The target was endoribonuclease YbeY from Bacteroidales.

Target sequence: MIRFEVIDATFNLRRKIAIKNWINEIILRKNRKTGSVNYLFASDPYVLNVNRQFLGHDYYTDIITFDTSDYESPGAVNCQSDRLSADIVISLDTVLANSESYGSTFSNELYRVMAHGILHLLGYDDHSESDIVEMRKAEDEALGLLQHFGLGDDQCYIPSSPLTTNR

Starting binder sequence: MSLPEEDVEELKSYLLEAEALGFPYLEAFTVESRSGREYAVLLMLQRRRVYVRDEEGNMYVLRVD

Here is the predicted structure of the unmutated complex.
Amino acid sequence: MIRFEVIDATFNLRRKIAIKNWINEIILRKNRKTGSVNYLFASDPYVLNVNRQFLGHDYYTDIITFDTSDYESPGAVNCQSDRLSADIVISLDTVLANSESYGSTFSNELYRVMAHGILHLLGYDDHSESDIVEMRKAEDEALGLLQHFGLGDDQCYIPSSPLTTNR
Amino acid sequence: MSLPEEDVEELKSYLLEAEALGFPYLEAFTVESRSGREYAVLLMLQRRRVYVRDEEGNMYVLRVD
């Protein structure tokens, strides 16, 4: 099951069913099944606090991923380990800043970051130069799937107020 | 490599307190338990999960039913 939550931001994600089907397809193509995947869209202050307090990192980041696959069935040891489960925290403010820096749309950058989190959980990495190349190829493949779900031509969110932090 | 049982109960209580106070979905902090161990804690309130990292870097997930 794939879920979307918003905290400390004015954000209204569109096309949720299509996006869930898209994420599920990325997982299926890697011979895994979807367990419980939760996307939390948050502001920079919340994501920075998680980075600082929980991970010991003192920098802004666009995404933090928590692999929860082993905890999907407490005490079950086991054999449904082919299910991918995670909690994925995304900073909307950092995604917006990055999209502007790269010259891409907010929606395209958000899709890329969402796929990136899933690919990390699937075993892709970005430590070495060859790992980075493989990750980029997998991201491009995932983004290429968007059109099969009627995504990629639309804003992924309903524009309203500017994305803002706590004031 | 398991959490002490007394610490498990204490760590779960942070989620219950945050729920009672109406905290946001996601809260992160560090704490010293009554047993003197230091933990990094992440509360996922709508999932009723407590993520815990101990001083050695081990990760735990606690369910609060």
């Amino acid at each position: 099951m794939i879920r979307f939550e918003v905290i400390d931001a004015t954000f209204n994600l569109r096309r949720k069913i299509a996006i869930k089907n898209w994420i599920n397809e990325i997982i299926l193509r890697k011979n895994r099944k979807t367990g419980s995947v939760n996307y939390l869209f948050a502001s920079d202050p919340y994501v920075l606090n998680v980075n600082r307090q929980f991970l010991g990192h003192d920098y802004y980041t666009d995404i933090i991923t928590f692999d929860t696959s082993d905890y999907e069935s407490p005490g079950a040891v086991n054999c449904q380990s082919d299910r991918l489960s995670a909690d994925i925290v995304i900073s909307l403010d950092t995604v917006l800043a990055n999209s502007e820096s790269y010259g891409s749309t907010f929606s395209n950058e958000l899709y890329r970051v969402m796929a990136h989190g899933i690919l990390h959980l699937l075993g892709y990495d970005d430590h070495s130069e060859s790992d980075i190349v493989e990750m980029r190829k997998a991201e491009d493949e995932a983004l290429g799937l968007l059109q099969h779900f009627g995504l990629g031509d639309d804003q992924c969110y309903i524009p309203s107020s500017p994305l803002t932090t706590n004031r | 490599m398991s959490l002490p049982e007394e610490d498990v109960e204490e760590l779960k209580s942070y989620l219950l307190e945050a729920e009672a106070l109406g905290f946001p979905y996601l809260e992160a902090f560090t704490v010293e338990s009554r047993s003197g161990r230091e933990y990094a804690v992440l509360l996922m309130l709508q999932r009723r999960r407590v993520y815990v990292r101990d001083e050695e870097g081990n990760m735990y997930v606690l369910r609060v039913d």

Nothing was measured at the bench; all structures and binding effects were computed predictions.

## Variant 1

The binder mutations were L to G at position 26, A to F at 28 and L to Y at 42, all in strands. The starting design had no reliable placement on the target, so its contacts were unknown. If these mutations were made, the binder was predicted to bind worse. It remained unplaced, leaving no contacts to explain why.

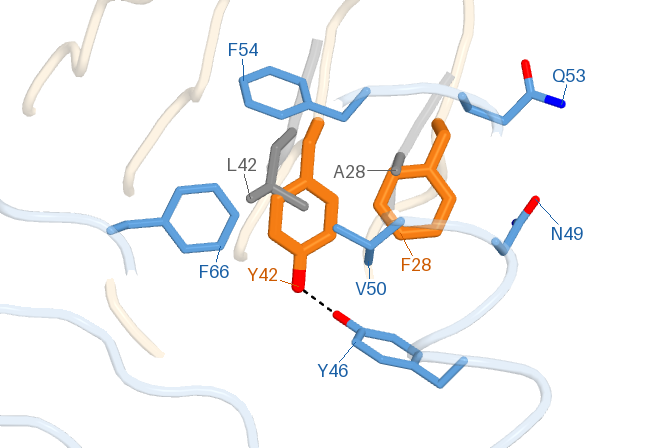
Binder L42Y and A28F near target Y46, V50 and F54, with old side chains gray, new ones orange and target residues blue. These views use one predicted model apiece and draw its polar contacts as dashes; some don't hold up in repeat predictions, and the text doesn't count them.

## Variant 2

Two strand residues with unknown contacts changed: A to F at position 28 and R to F at 53. Introducing them gave a decline in predicted binding. No dependable interface emerged, and the starting design stayed the parent sequence.

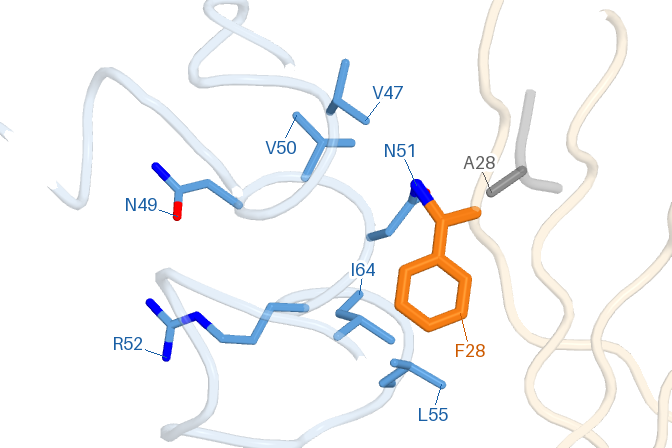
Binder A28F near target N49, V50 and R52.

## Variant 3

R to K at strand position 53 accompanied R to M at loop position 63, again without known contacts. In this variant, the binder's modelled hold was about unchanged, and its placement stayed uncertain. Neither mutation was kept.

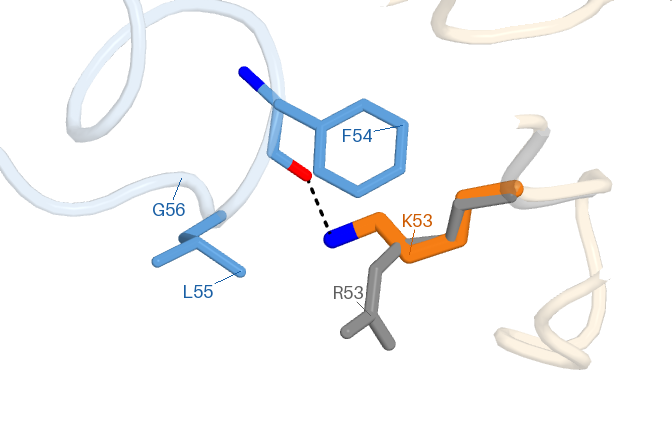
Binder R53K near target F54, L55 and G56.

## Variant 4

Q to R at loop position 46 came with V to L at strand position 61; neither old residue had assignable contacts. If both were made, the binder was expected to bind better. It now adopted a defined placement, with R46 forming a salt bridge to target E5 and L61 resting against target T68 and Y71. Charge pairing and leucine's longer nonpolar reach may both have helped. This became the parent sequence.

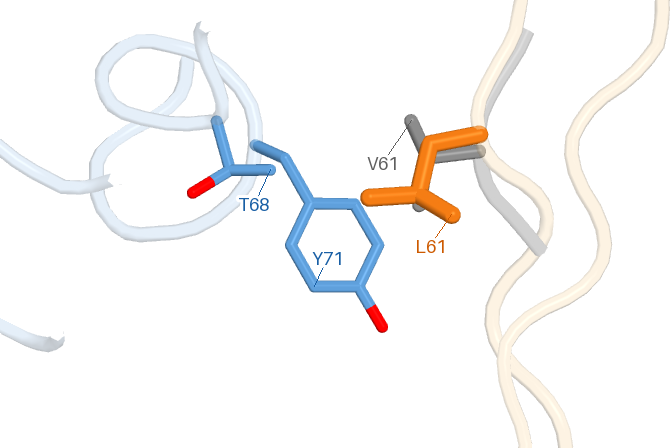
Binder V61L near target T68 and Y71.

## Variant 5

The mutations were A to V at position 28, which lay against target N49 and Q53, and L to V at 61, which met target T68 and Y71. Introducing them lowered predicted binding. Binder V28 touched target Q53 and F54, V61 reached only target Y71, and binder R63 lost its hydrogen bond to that tyrosine's backbone. Valine was perhaps too short at 61, though its effect was not isolated.

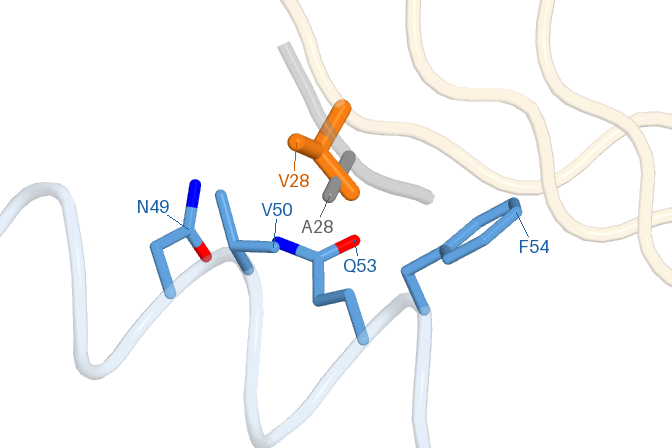
Binder A28V near target N49, Q53 and F54.

## Variant 6

This combined L to F at position 26, R to K at loop position 47 and M to V at strand position 59. Binder L26 had touched target I7 and Y46; R47 had met target R3 and hydrogen-bonded to target N38; M59 had contacted target F54 and F66. In this variant, the computed hold was far weaker. Reliable placement was lost, possibly through crowding at 26 or reduced contact from the other two positions.

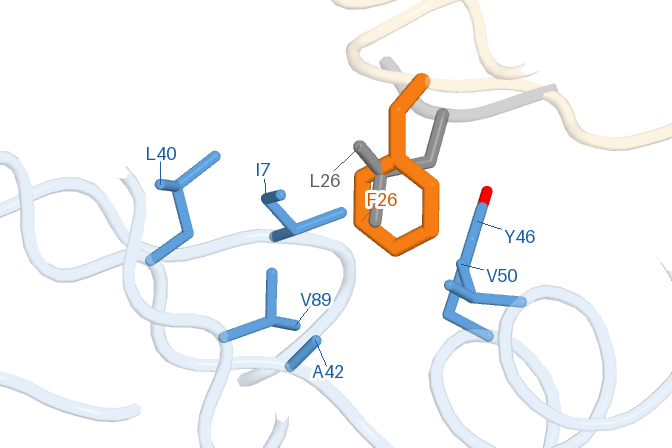
Binder L26F near target I7, Y46 and V50.

## Variant 7

T to I at strand position 30, which grazed target Q53, joined M to I at 59, which lay against target F54 and F66. If both were made, the binder was predicted to bind far better. I30 still only grazed target Q53, I59 retained only target F54, and binder M44 gained contact with target L40. These shifts hardly explained the size of the gain; isoleucine's preference for strands may have steadied the sheet. This became the parent sequence.

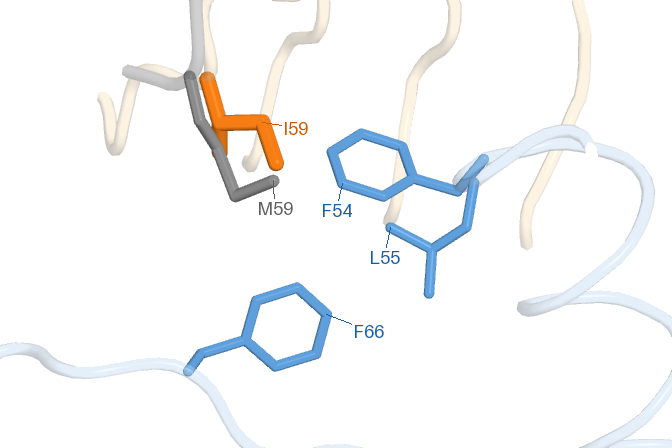
Binder M59I near target F54, L55 and F66.

## Variant 8

The mutations were I to Q at position 59, against target F54, and L to V at 61, against target T68 and Y71. Introducing them brought a steep decline in predicted binding, with no trustworthy placement. A polar amide probably suited the phenyl ring poorly, while valine again shortened the reach at 61.

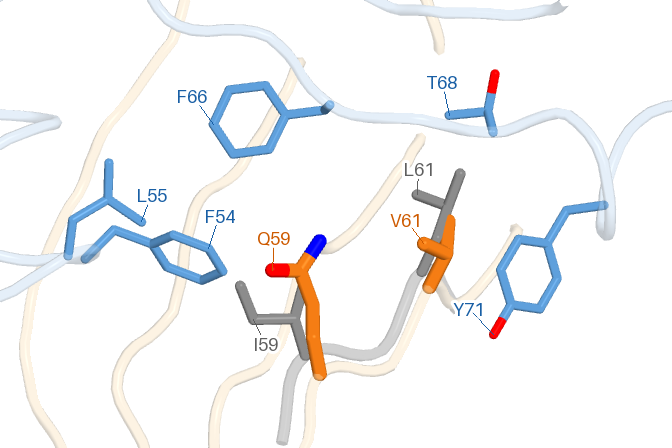
Binder I59Q and L61V near target F54, T68 and Y71.

## Variant 9

L to F at position 26 accompanied A to V at strand position 40. Binder L26 had nestled among target I7, Y46, V50 and V89, and A40 had touched target F54. In this variant, the modelled hold was far weaker, and the interface became undefined. Both replacements were nonpolar but larger, suggesting limited room at one or both sites.

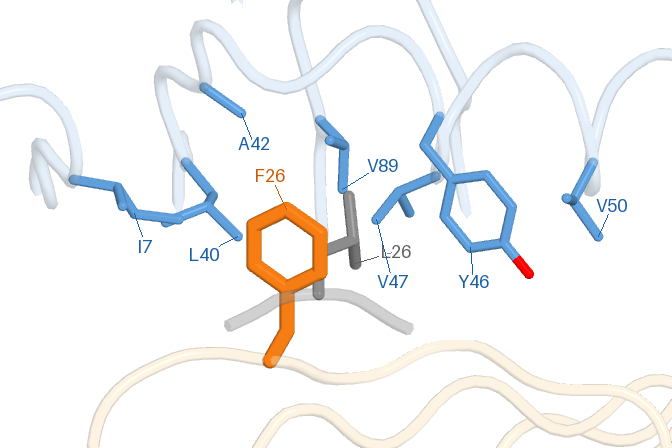
Binder L26F near target I7, Y46, V50 and V89.

## Variant 10

The mutations were Y to V at loop position 25, R to W at 53 and R to Y at 63. Binder Y25 had contacted target I7, D8 and Y46; R53 had leaned on target F54; R63 had touched target Y71 and hydrogen-bonded to its backbone. If all were made, much worse binding was expected. The binder could no longer be placed reliably. Rigid rings may have been poor substitutes for flexible arginines, which can both pack and donate hydrogen bonds.

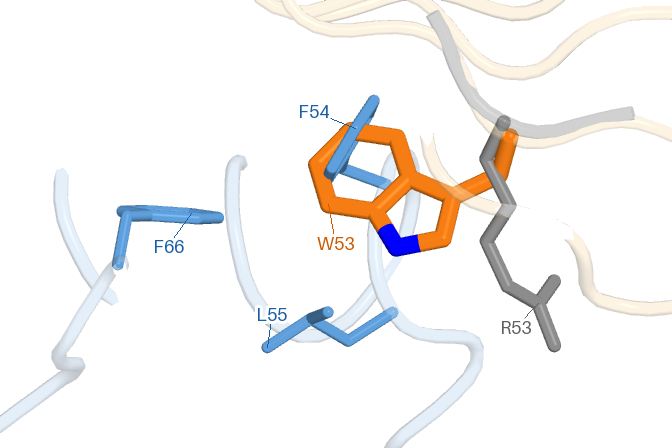
Binder R53W, overlaid on the parent's pose, near target F54, L55 and F66.

## Variant 11

E to T at strand position 27, which brushed target N49, came with L to R at 61, against target T68 and Y71. Introducing them produced a large drop in computed binding. Both positions kept their partners. Binder R47 gained a salt bridge to target E5 and binder Y51 reached target T68, but binder R49 lost its bridge to target E72. A charge at 61 may have disturbed a site better suited to leucine.

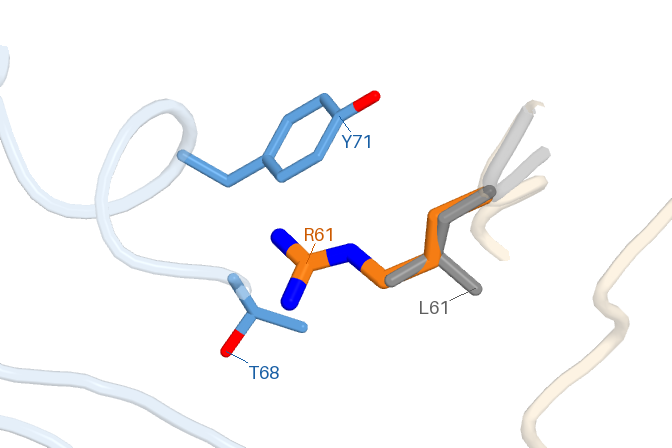
Binder L61R near target T68 and Y71.

## Variant 12

The same sites changed: E to H at position 27, beside target N49, and L to F at 61, on target T68 and Y71. In this variant, the predicted hold was much weaker. H27 still skimmed target N49, while F61 kept only target Y71. Binder Y51 gained target T68 and D87, but binder M44 and R63 stopped packing against target L40 and Y71, respectively. The bulky ring may have shifted the sheet.

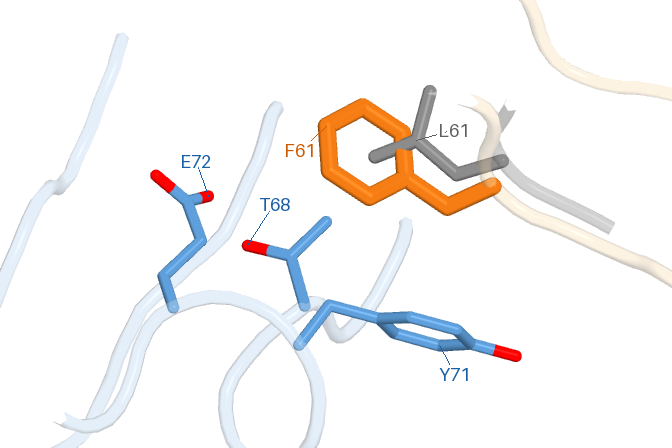
Binder L61F near target T68, Y71 and E72.

## Variant 13

This combined Y to P at position 25, E to Q at 27 and E to V at strand position 32. Binder Y25 had touched target I7, D8 and Y46, E27 had brushed target N49, and E32 had no lasting contact. If all were made, the binder was predicted to bind better. P25 kept only target I7, contacts at 27 and 32 were unchanged, and binder A28 stopped packing against target N49. Contacts did not explain the gain; a stiffer loop or reduced negative charge might have. This became the parent sequence.

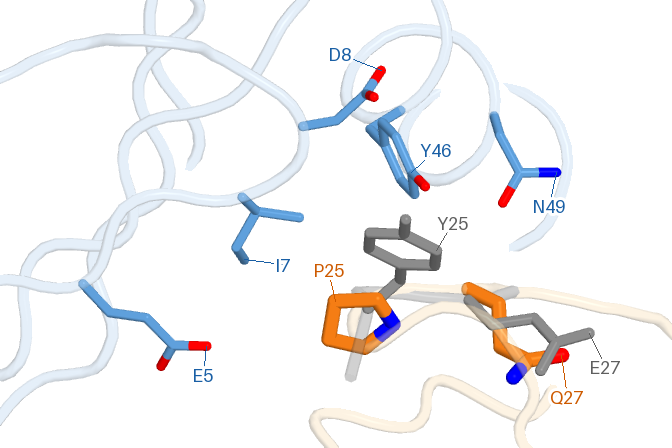
Binder Y25P and E27Q near target I7, D8, Y46 and N49.

## Variant 14

E to R at helix position 9 and E to V at strand position 38 replaced residues without persistent target contacts. Introducing them gave essentially no shift in predicted binding, probably because both stayed off the interface. Binder R46 lost its salt bridge to target E5, suggesting that pairing was dispensable here. The parent sequence was retained.

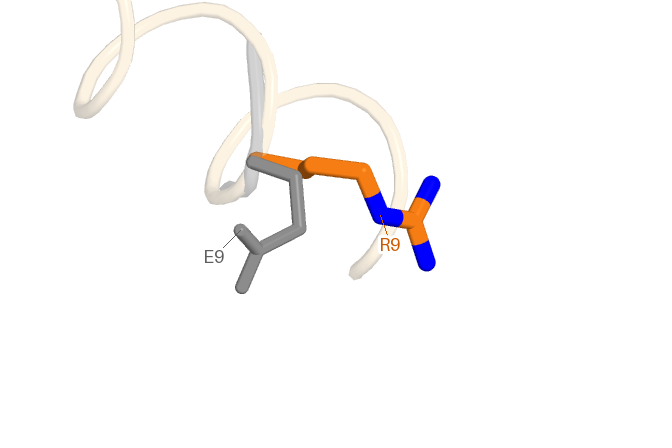
Binder E9R, with no target residue close enough to draw.

## Variant 15

R to Y at position 46, which formed a salt bridge with target E5, joined L to R at 61, against target T68 and Y71. In this variant, the computed hold was far weaker. Y46 lay against target E5 and L40; R61 kept target T68 and paired with target D70 but left target Y71. Binder L26 replaced M44 against target L40, while binder R49 lost its bridge to target E72 and binder R63 its hydrogen bond to target Y71. The new contacts apparently did not offset those losses.

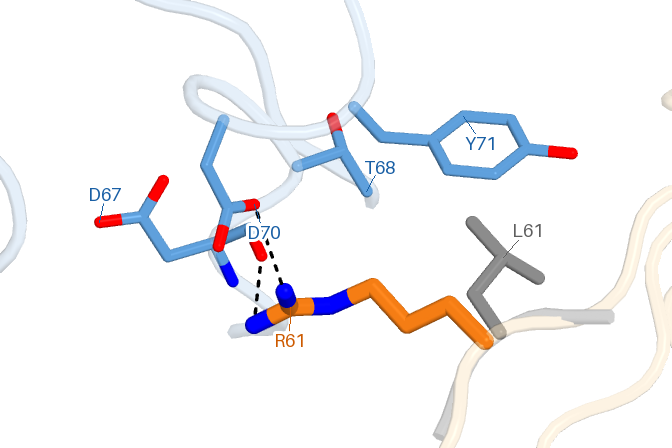
Binder L61R near target T68, D70 and Y71.

## Variant 16

The mutations were F to M at loop position 23, E to V at 38 and L to I at loop position 45, none consistently touching the target. If all were made, the binder was expected to bind about equally well. The replacements also stayed clear of the target, which likely explained the result, and none was kept.

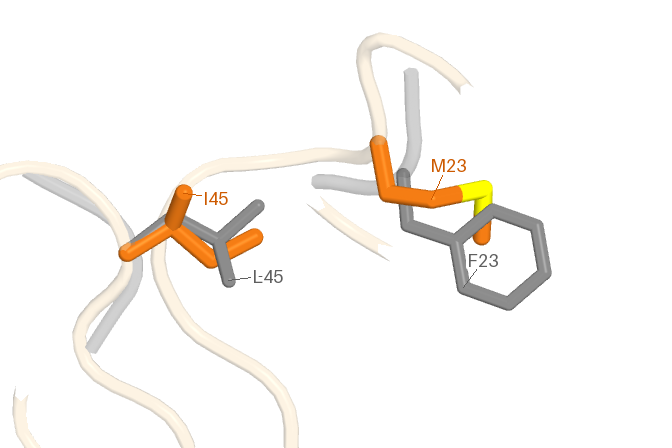
Binder F23M and L45I, with no target residue close enough to draw.

## Final design

Variant 13 was the best overall, with far better predicted binding than the start. It carried P25, Q27, I30, V32, R46, I59 and L61 as its mutations.

Final binder sequence: MSLPEEDVEELKSYLLEAEALGFPPLQAFIVVSRSGREYAVLLMLRRRRVYVRDEEGNIYLLRVD

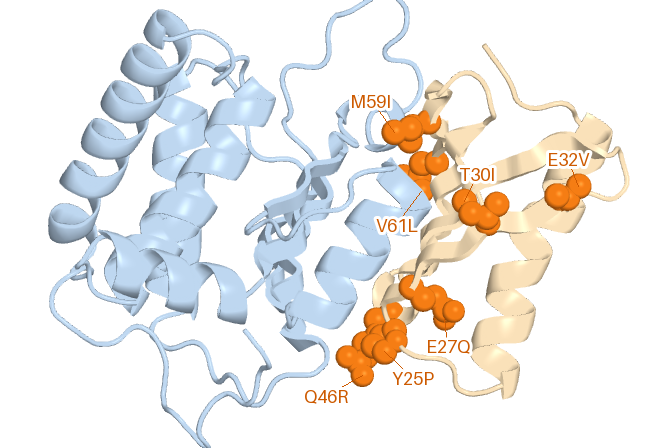
The final complex, with the target pale blue, the binder pale orange and mutated side chains as orange spheres.

The predictions favored a closely fitted, largely nonpolar sheet face. Binder L26 sat against target I7, Y46 and V50; binder A40, L42, Y51, R53 and I59 surrounded target F54; binder M44 met target L40 and F66; and binder L61 spanned target T68 and Y71. Polar contacts complemented this packing: binder R46 paired with target E5, binder R49 with target E72 and D87, and binder Y51 and R63 hydrogen-bonded to target D87 and the Y71 backbone, respectively.

No mutation was tested alone, so individual preferences remained inferences. The favored designs had leucine at 26 and 61, alanine at 28 and 40, isoleucine at 59 and arginine at 46, 49, 53 and 63. The predictions argued against combinations that enlarged 26, 28 or 40, made 59 polar, put valine, phenylalanine or arginine at 61, or swapped interface arginines for aromatic rings.